The target is cytochrome c6 from Euglena gracilis.

Target sequence: GGADVFADNCSTCHVNGGNVISAGKVLSKTAIEEYLDGGYTKEAIEYQVRNGKGPMPAWEGVLSEDEIVAVTDYVYTQAGGAWANVS

Starting binder sequence: DRADVERRAKEFEERAEDYIREQNAAASPGDKKRLTKIKRKKLLFKQLPEKYRNGKMTEEQFEAAHEAILALN

A model of the two together, with the target as the first chain:
């Protein structure tokens, strides 16, 4: 599922919903609303996963379609819950 | 300057290529899950030097991203 996809692919950059590459661009709902084009929506999160931005690589063609959808849903849920207070 | 940027980009390219070659050599041909992970790392590594050449990341970010990809399991 999405948690496994995140653990296997995203967690070394996004440790505990953070961001070791770009300070402040963490995966909390509040942060995502500020920095992500399109804000805190599944559509905006999916777009950035597929296409990358700046230091973040594009995952289109790297992960399967099902994996992209699953990890997008996971990030959306975690950002509004467990990672809501990440800084 | 541009000469320094190109030198650093090539250094990271070579490190990534060596790592991928070593990983492929160490992997059993039948271990599909490991081979898939090596291929994913290769695809990710290929994106970083051009991002750096085009000013999309600092050298510090380039180093950190490279190390983060190495650390993927």
């Amino acid at each position: 599922g999405g948690a496994d996809v995140f653990a296997d692919n995203c967690s070394t950059c996004h440790v505990n919903g953070g961001n070791v590459i770009s300070a402040g661009k963490v995966l909390s709902k509040t942060a995502i609303e500020e920095y992500l084009d399109g804000g805190y929506t599944k559509e905006a999160i999916e777009y950035q996963v597929r296409n990358g931005k700046g230091p973040m690589p594009a995952w289109e063609g790297v992960l399967s379609e099902d994996e992209i959808v699953a990890v997008t849903d996971y990030v959306y849920t975690q950002a509004g819950g467990a990672w809501a207070n990440v800084s | 300057d541009r000469a320094d940027v190109e030198r650093r980009a090539k250094e990271f390219e070579e490190r990534a290529e060596d790592y991928i070659r070593e990983q492929n050599a160490a992997a059993s041909p039948g271990d599909k899950k490991r081979l898939t992970k090596i291929k994913r790392k290769k695809l990710l590594f290929k994106q970083l030097p051009e991002k750096y050449r085009n000013g999309k990341m600092t050298e510090e970010q380039f180093e950190a991203a490279h190390e983060a990809i190495l650390a993927l399991n």

All structures and changes in binding described here come from computation, not measurement.

The first variant, Leu43Thr/Ile69Leu, scores level with the starting design, which remains the running best. On binder helix 2, threonine rests against target Val62 as leucine did, while the new Leu69 on helix 3 only grazes target Thr12.

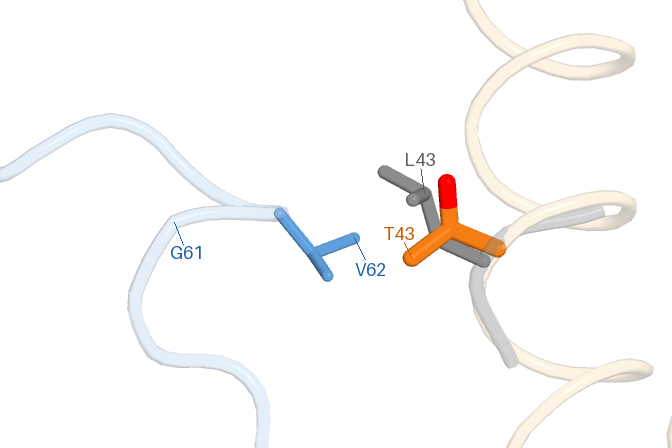
Leu43Thr beside target Gly61 and Val62, with the old side chain gray, the new one orange and target residues blue. Only one of the repeated predictions is pictured each time, with dashes for its possible hydrogen bonds; the text counts only contacts that most of the models share.

Tyr52Phe/Lys56Glu is predicted to strengthen binding and becomes the running best. Binder position 52 has no lasting target contact with either ring. In the following loop, Glu56 reverses the charge and only brushes target Gly54 and Pro55, whereas lysine packed against Gly54. Binder Gln61 gains packing on target Pro55, but binder Lys51 loses some contact, so the interface does not clearly explain the gain.

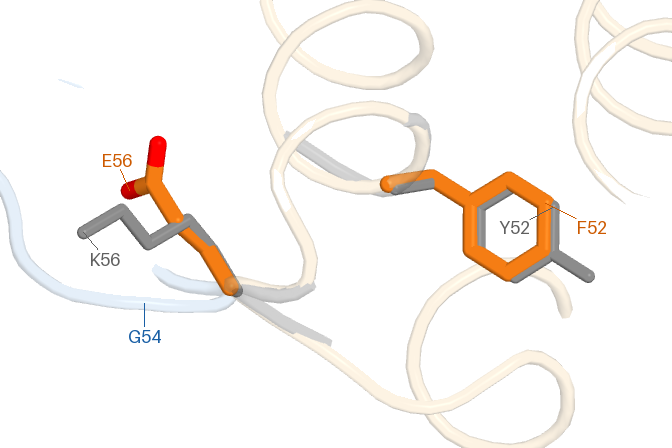
Lys56Glu and Tyr52Phe, shown with target Gly54.

Lys39Arg/Leu44Val/Phe62Leu scores above the running best and is carried forward. On helix 2, the smaller Val44 keeps leucine's hydrophobic contact with target Pro57 and Trp59, though not Val62, and Arg39 just reaches target Gly61. Binder position 62 stays off the interface, while binder Lys37 gains a salt bridge to target Asp8. No single mutation can take the credit.

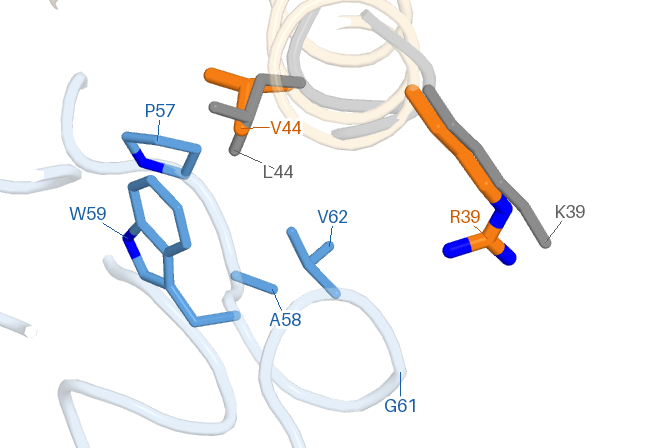
Leu44Val and Lys39Arg with target Pro57, Trp59, Gly61 and Val62.

Glu56His/Leu72Tyr is expected to be a much weaker binder. Histidine lies against target Gly54, as glutamate does in the running best. Near the binder's C terminus, Tyr72 gives up leucine's packing on target Asn9 and Thr12 for contact with Asp8, including a backbone hydrogen bond. Binder Ala68 and Ala71 lose packing and Lys37 loses its salt bridge, suggesting that the large ring unsettles this end of the interface.

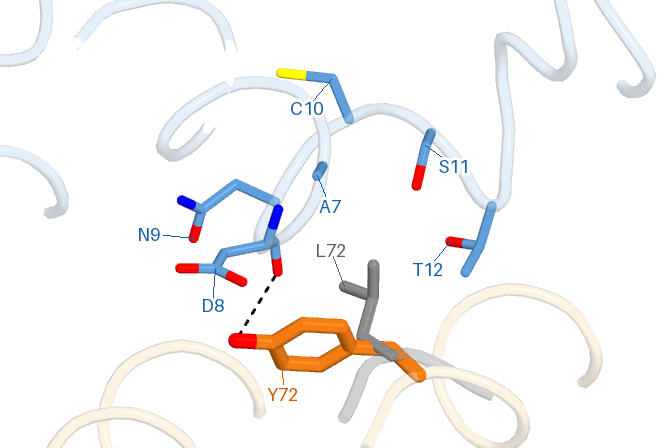
Leu72Tyr beside target residues Ala7 through Thr12.

Lys37Tyr/Lys51Phe is predicted to be severely damaging, and the binder can no longer be placed reliably. In the running best, these helix 2 lysines do polar work: Lys37 pairs with target Asp8, and Lys51 hydrogen-bonds to the backbone of target Gly54 and Met56. Aromatic rings cannot reproduce a charged amino group, which may account for the loss.

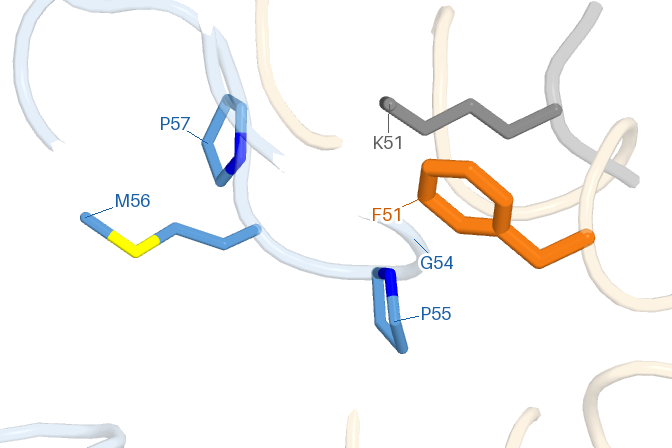
Lys51Phe with target residues Gly54 through Pro57.

Val44Phe/Gln47Val scores far below the running best, with no dependable binding arrangement. Both helix 2 positions normally cover target Pro57, with Val44 also touching target Trp59 and Gln47 hydrogen-bonding to the backbone of target Ala58. A valine side chain cannot make that bond, and phenylalanine may be too bulky where leucine and valine both fit.

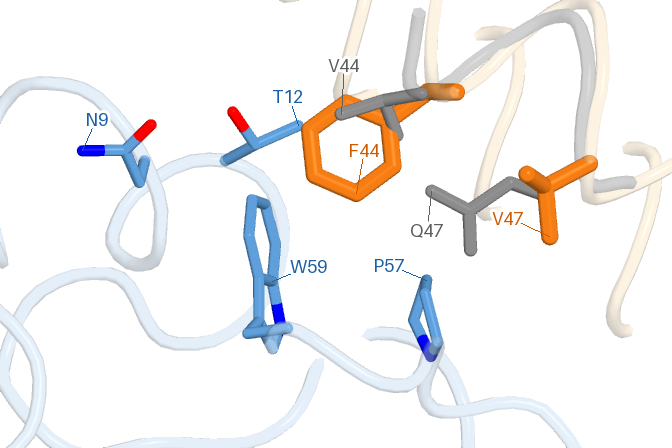
Val44Phe and Gln47Val near target Asn9, Thr12, Pro57 and Trp59, with the old binder overlaid on the new pose.

Glu17Lys/Glu22Arg/Leu72Gln is predicted to be tolerated, without displacing the running best. The helix 1 mutations lie off the interface. Gln72 keeps leucine's packing partners and adds hydrogen bonds to target Ala7, Asp8, Ser11 and Thr12. Lost contacts at binder Gln61 and Ala71, or the cost of stripping water from an amide, may cancel the benefit.

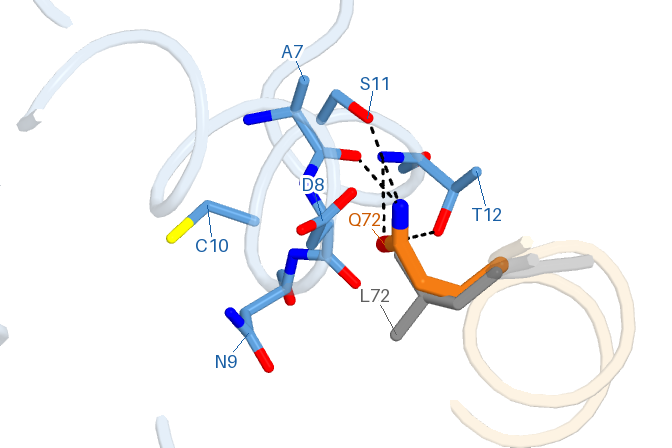
Leu72Gln alongside target residues Ala7 through Thr12.

Met57Phe/Gln61Met is predicted to weaken binding. In the binder loop, Phe57 covers target Gly54 as well as Pro55. On helix 3, Met61 packs against target Ile21 and Ser22 but lacks glutamine's hydrogen bond to the Ile21 backbone. That loss is a plausible cause, although binder Arg40 and Lys51 also shed contacts.

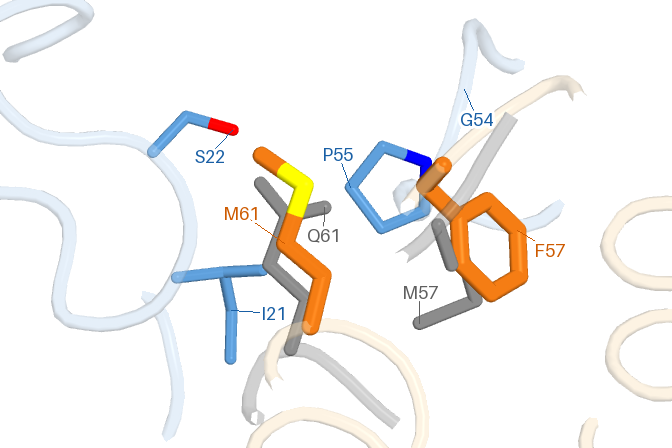
Gln61Met and Met57Phe with target Ile21, Ser22, Gly54 and Pro55.

With Gln23Glu/Met57Ile/Ala64Ile, predicted binding hardly changes, and the running best stands. Ile57 adds contact with target Gly54, and Ile64 settles against target Val20 and Ile21, which alanine only skimmed. Glu23 on helix 1 stays clear of the target. Binder Arg40 and Lys51 lose hydrogen bonding to the target backbone, perhaps offsetting the extra packing.

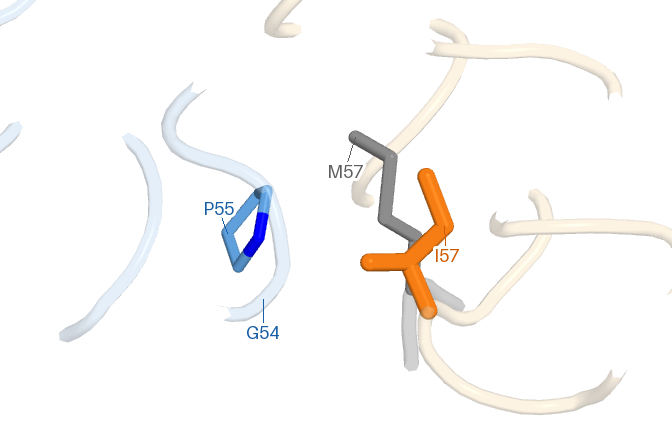
Met57Ile next to target Gly54 and Pro55.

Ala64Trp/Ile69His is expected to be a far weaker binder. Both helix 3 positions previously made only glancing contact; now Trp64 meets target Ile21 and His69 meets target Trp59. Binder Ala71 leaves target Thr12, so the rings may disturb how the helix sits, but the contacts do not fully explain so large a drop.

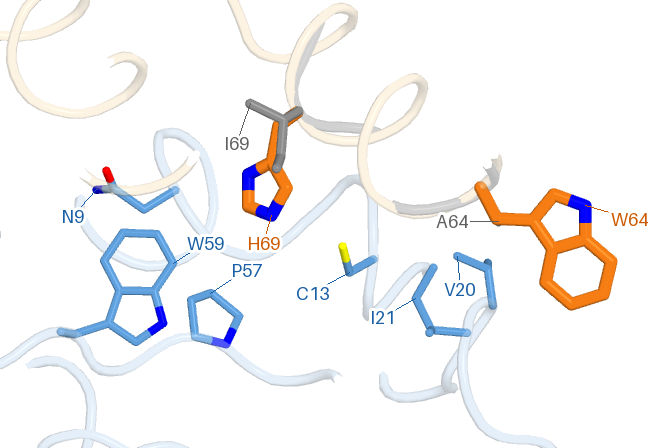
Ile69His and Ala64Trp among target residues including Val20, Ile21 and Trp59.

Ala68Arg/Leu72Gln scores far below the running best. Arg68 on helix 3 retains alanine's contacts, reaches target Val20 and adds a hydrogen bond to the target Thr12 backbone. Gln72 bonds to the backbone of target Asp8 and Asn9. The binder loses its Lys37 salt bridge and Ala71 packing, yet with Leu72Gln tolerated earlier, the size of the penalty has no clear explanation.

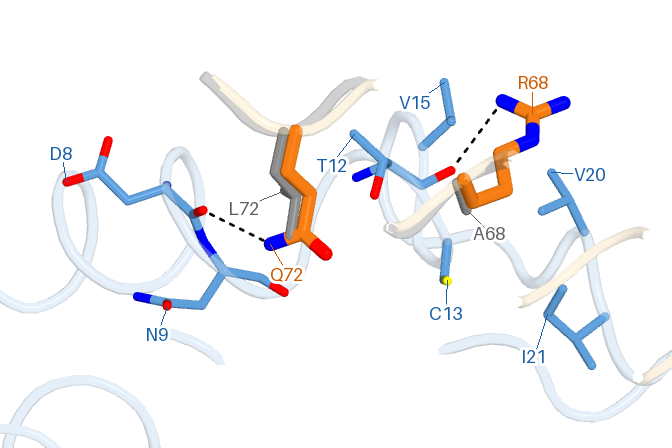
Ala68Arg and Leu72Gln with target Asp8, Asn9, Thr12, Cys13 and Val20.

Arg40Asn/Gln61Leu is predicted to weaken binding greatly, and the binder docks differently. Arg40 on helix 2 had packed against target Val62 and Leu63, bonded to the Val62 backbone and paired with target Glu67. Asn40 instead lies on target Thr12 and Pro57, while Leu61 loses hold of target Ile21. Removing polar anchors from both helices may permit the shift.

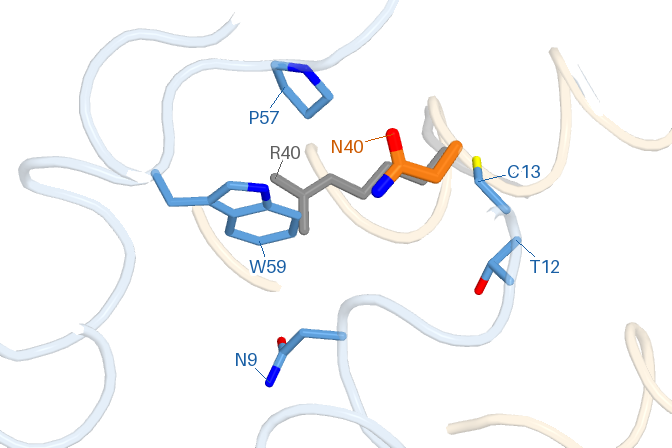
Arg40Asn near target Thr12 and Pro57, with the old binder superimposed on the new pose.

Arg40Leu/Lys51Gln/Gln61Leu is predicted to be highly damaging, and its placement on the target is uncertain. Each original side chain hydrogen-bonds to the target backbone: Arg40 at Val62, Lys51 at Gly54 and Met56, and Gln61 at Ile21. Leucine cannot do this, and glutamine is shorter than lysine and uncharged, so the binder probably loses interactions that orient it.

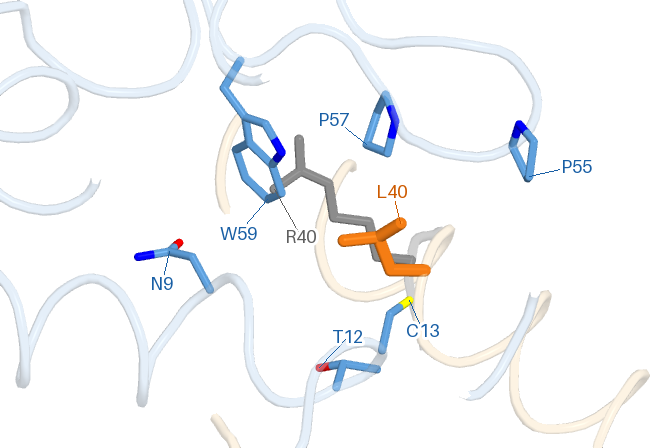
Arg40Leu near target Thr12, Pro57 and Trp59, with the old binder laid over the new pose.

Asp4Glu/Leu72Gln scores about the same as the running best and is not kept. Binder position 4 on helix 1 is outside the interface. Gln72 again hydrogen-bonds along the target helix, while binder Lys37 loses its salt bridge and Ala71 its packing. The same losses accompanied Ala68Arg/Leu72Gln, so they alone are unlikely to explain that variant's fall.

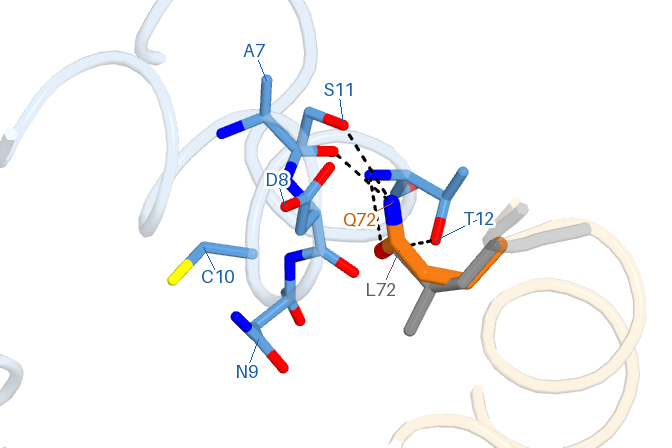
Leu72Gln against the target helix from Ala7 to Thr12.

Arg40Asn/Ala65Ile is predicted to be slightly advantageous and becomes the running best. Asn40 keeps only the packing on target Val62, but neighboring binder Arg39 now hydrogen-bonds to the backbone of target Gly61 and Val62, apparently compensating. On helix 3, Ile65 spans target Ile21 and Pro55, a nonpolar surface that alanine scarcely reached. Since Asn40 is acceptable here, Gln61Leu becomes the likelier culprit in Arg40Asn/Gln61Leu.

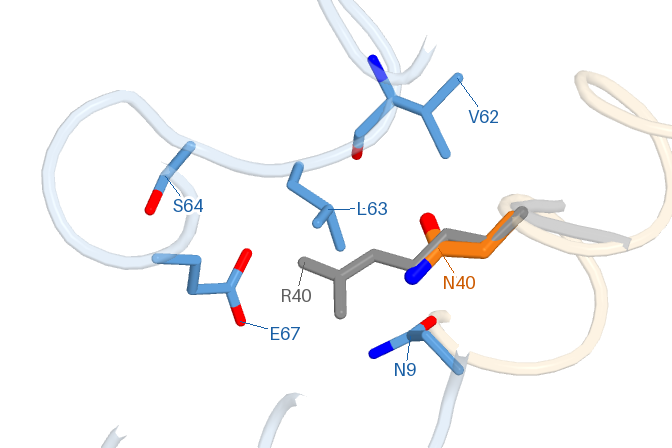
Arg40Asn with target residues including Val62, Leu63 and Glu67.

Asp1Ser/Asn40Arg/Ala68Arg is predicted to be tolerated but no better, leaving the running best in place. Ser1 makes no steady contact. Arg40 recovers its former interactions as binder Arg39 loses its hydrogen bonds, suggesting that these arginines are alternatives. Arg68 again extends to target Val20, so its contacts are not harmful in every setting.

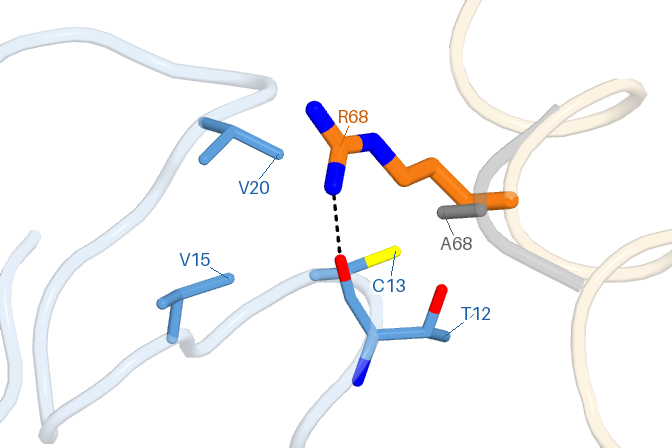
Ala68Arg with target Thr12, Cys13, Val15 and Val20.

Gln61Val/Ala71Leu is expected to be a much weaker binder and yields no trustworthy model of the complex. Valine cannot supply glutamine's hydrogen bond to target Ile21, and leucine may crowd the spot where alanine meets target Thr12. Every variant replacing binder Gln61 fares worse, though none changes it alone.

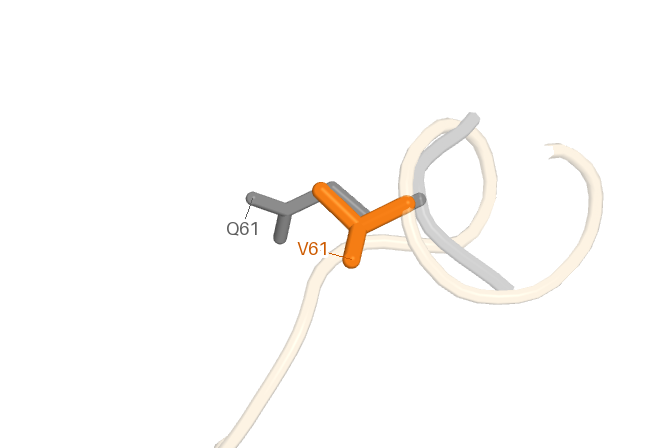
Gln61Val with the old binder overlaid on the new pose and no target residue near enough to draw.

Ile65Tyr/Leu72Ser scores far below the running best. Tyr65 keeps target Ile21 but trades Pro55 for Cys13 and Pro57, while the small Ser72 surrenders leucine's packing on target Asn9 and Thr12. Binder Gln61 and Ala68 lose their hydrogen bonds, suggesting that helix 3 is displaced by the ring, less supported at its end, or both.

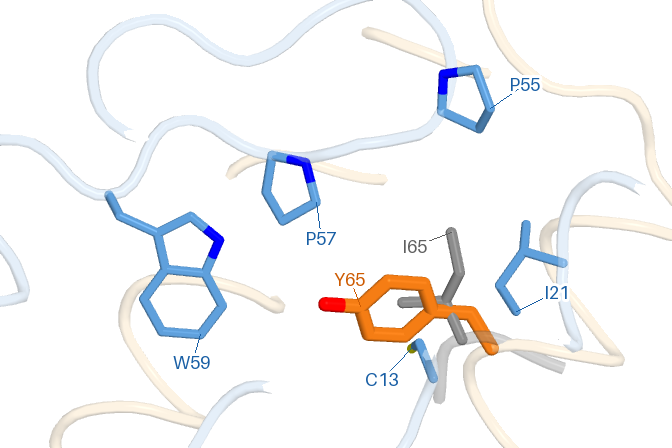
Ile65Tyr among target Cys13, Ile21, Pro55, Pro57 and Trp59.

The best design overall carries Lys39Arg/Arg40Asn/Leu44Val/Tyr52Phe/Lys56Glu/Phe62Leu/Ala65Ile. It is expected to be a far stronger binder than the start, and its interface is modelled with confidence.

Final binder sequence: DRADVERRAKEFEERAEDYIREQNAAASPGDKKRLTKIRNKKLVFKQLPEKFRNGEMTEEQLEAIHEAILALN

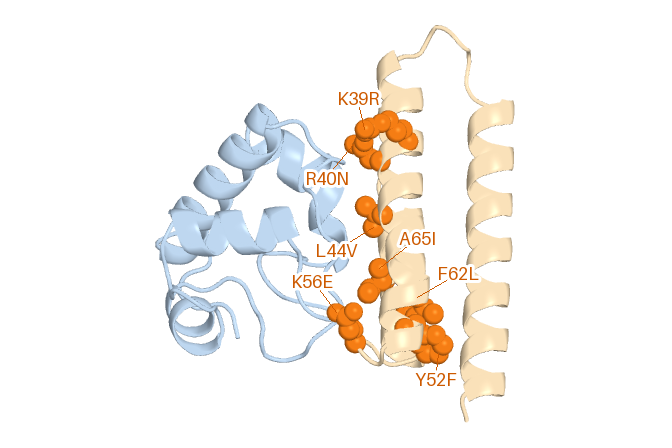
The final complex, with the target pale blue, the binder pale orange and side chains that differ from the start as orange spheres.

Against this target, the predictions favor moderate aliphatic side chains combined with hydrogen bonds to exposed loop backbone. Binder Val44 covers target Pro57 and Trp59, binder Ile65 covers target Ile21 and Pro55, and binder Ala68, Ala71 and Leu72 gather around target Thr12, with glutamine also acceptable at 72. The favored polar anchors are binder Gln47 to target Ala58, binder Lys51 to target Gly54 and Met56, binder Gln61 to target Ile21, and an arginine at binder position 39 or 40 to target Val62.

The predictions disfavor nonpolar replacements at binder positions 47, 51 and 61, and aromatic rings at 44, 64, 65 and 72, although each of these mutations is seen only alongside others. Added contacts alone do not reliably improve predicted binding, particularly when existing hydrogen bonds are lost in exchange.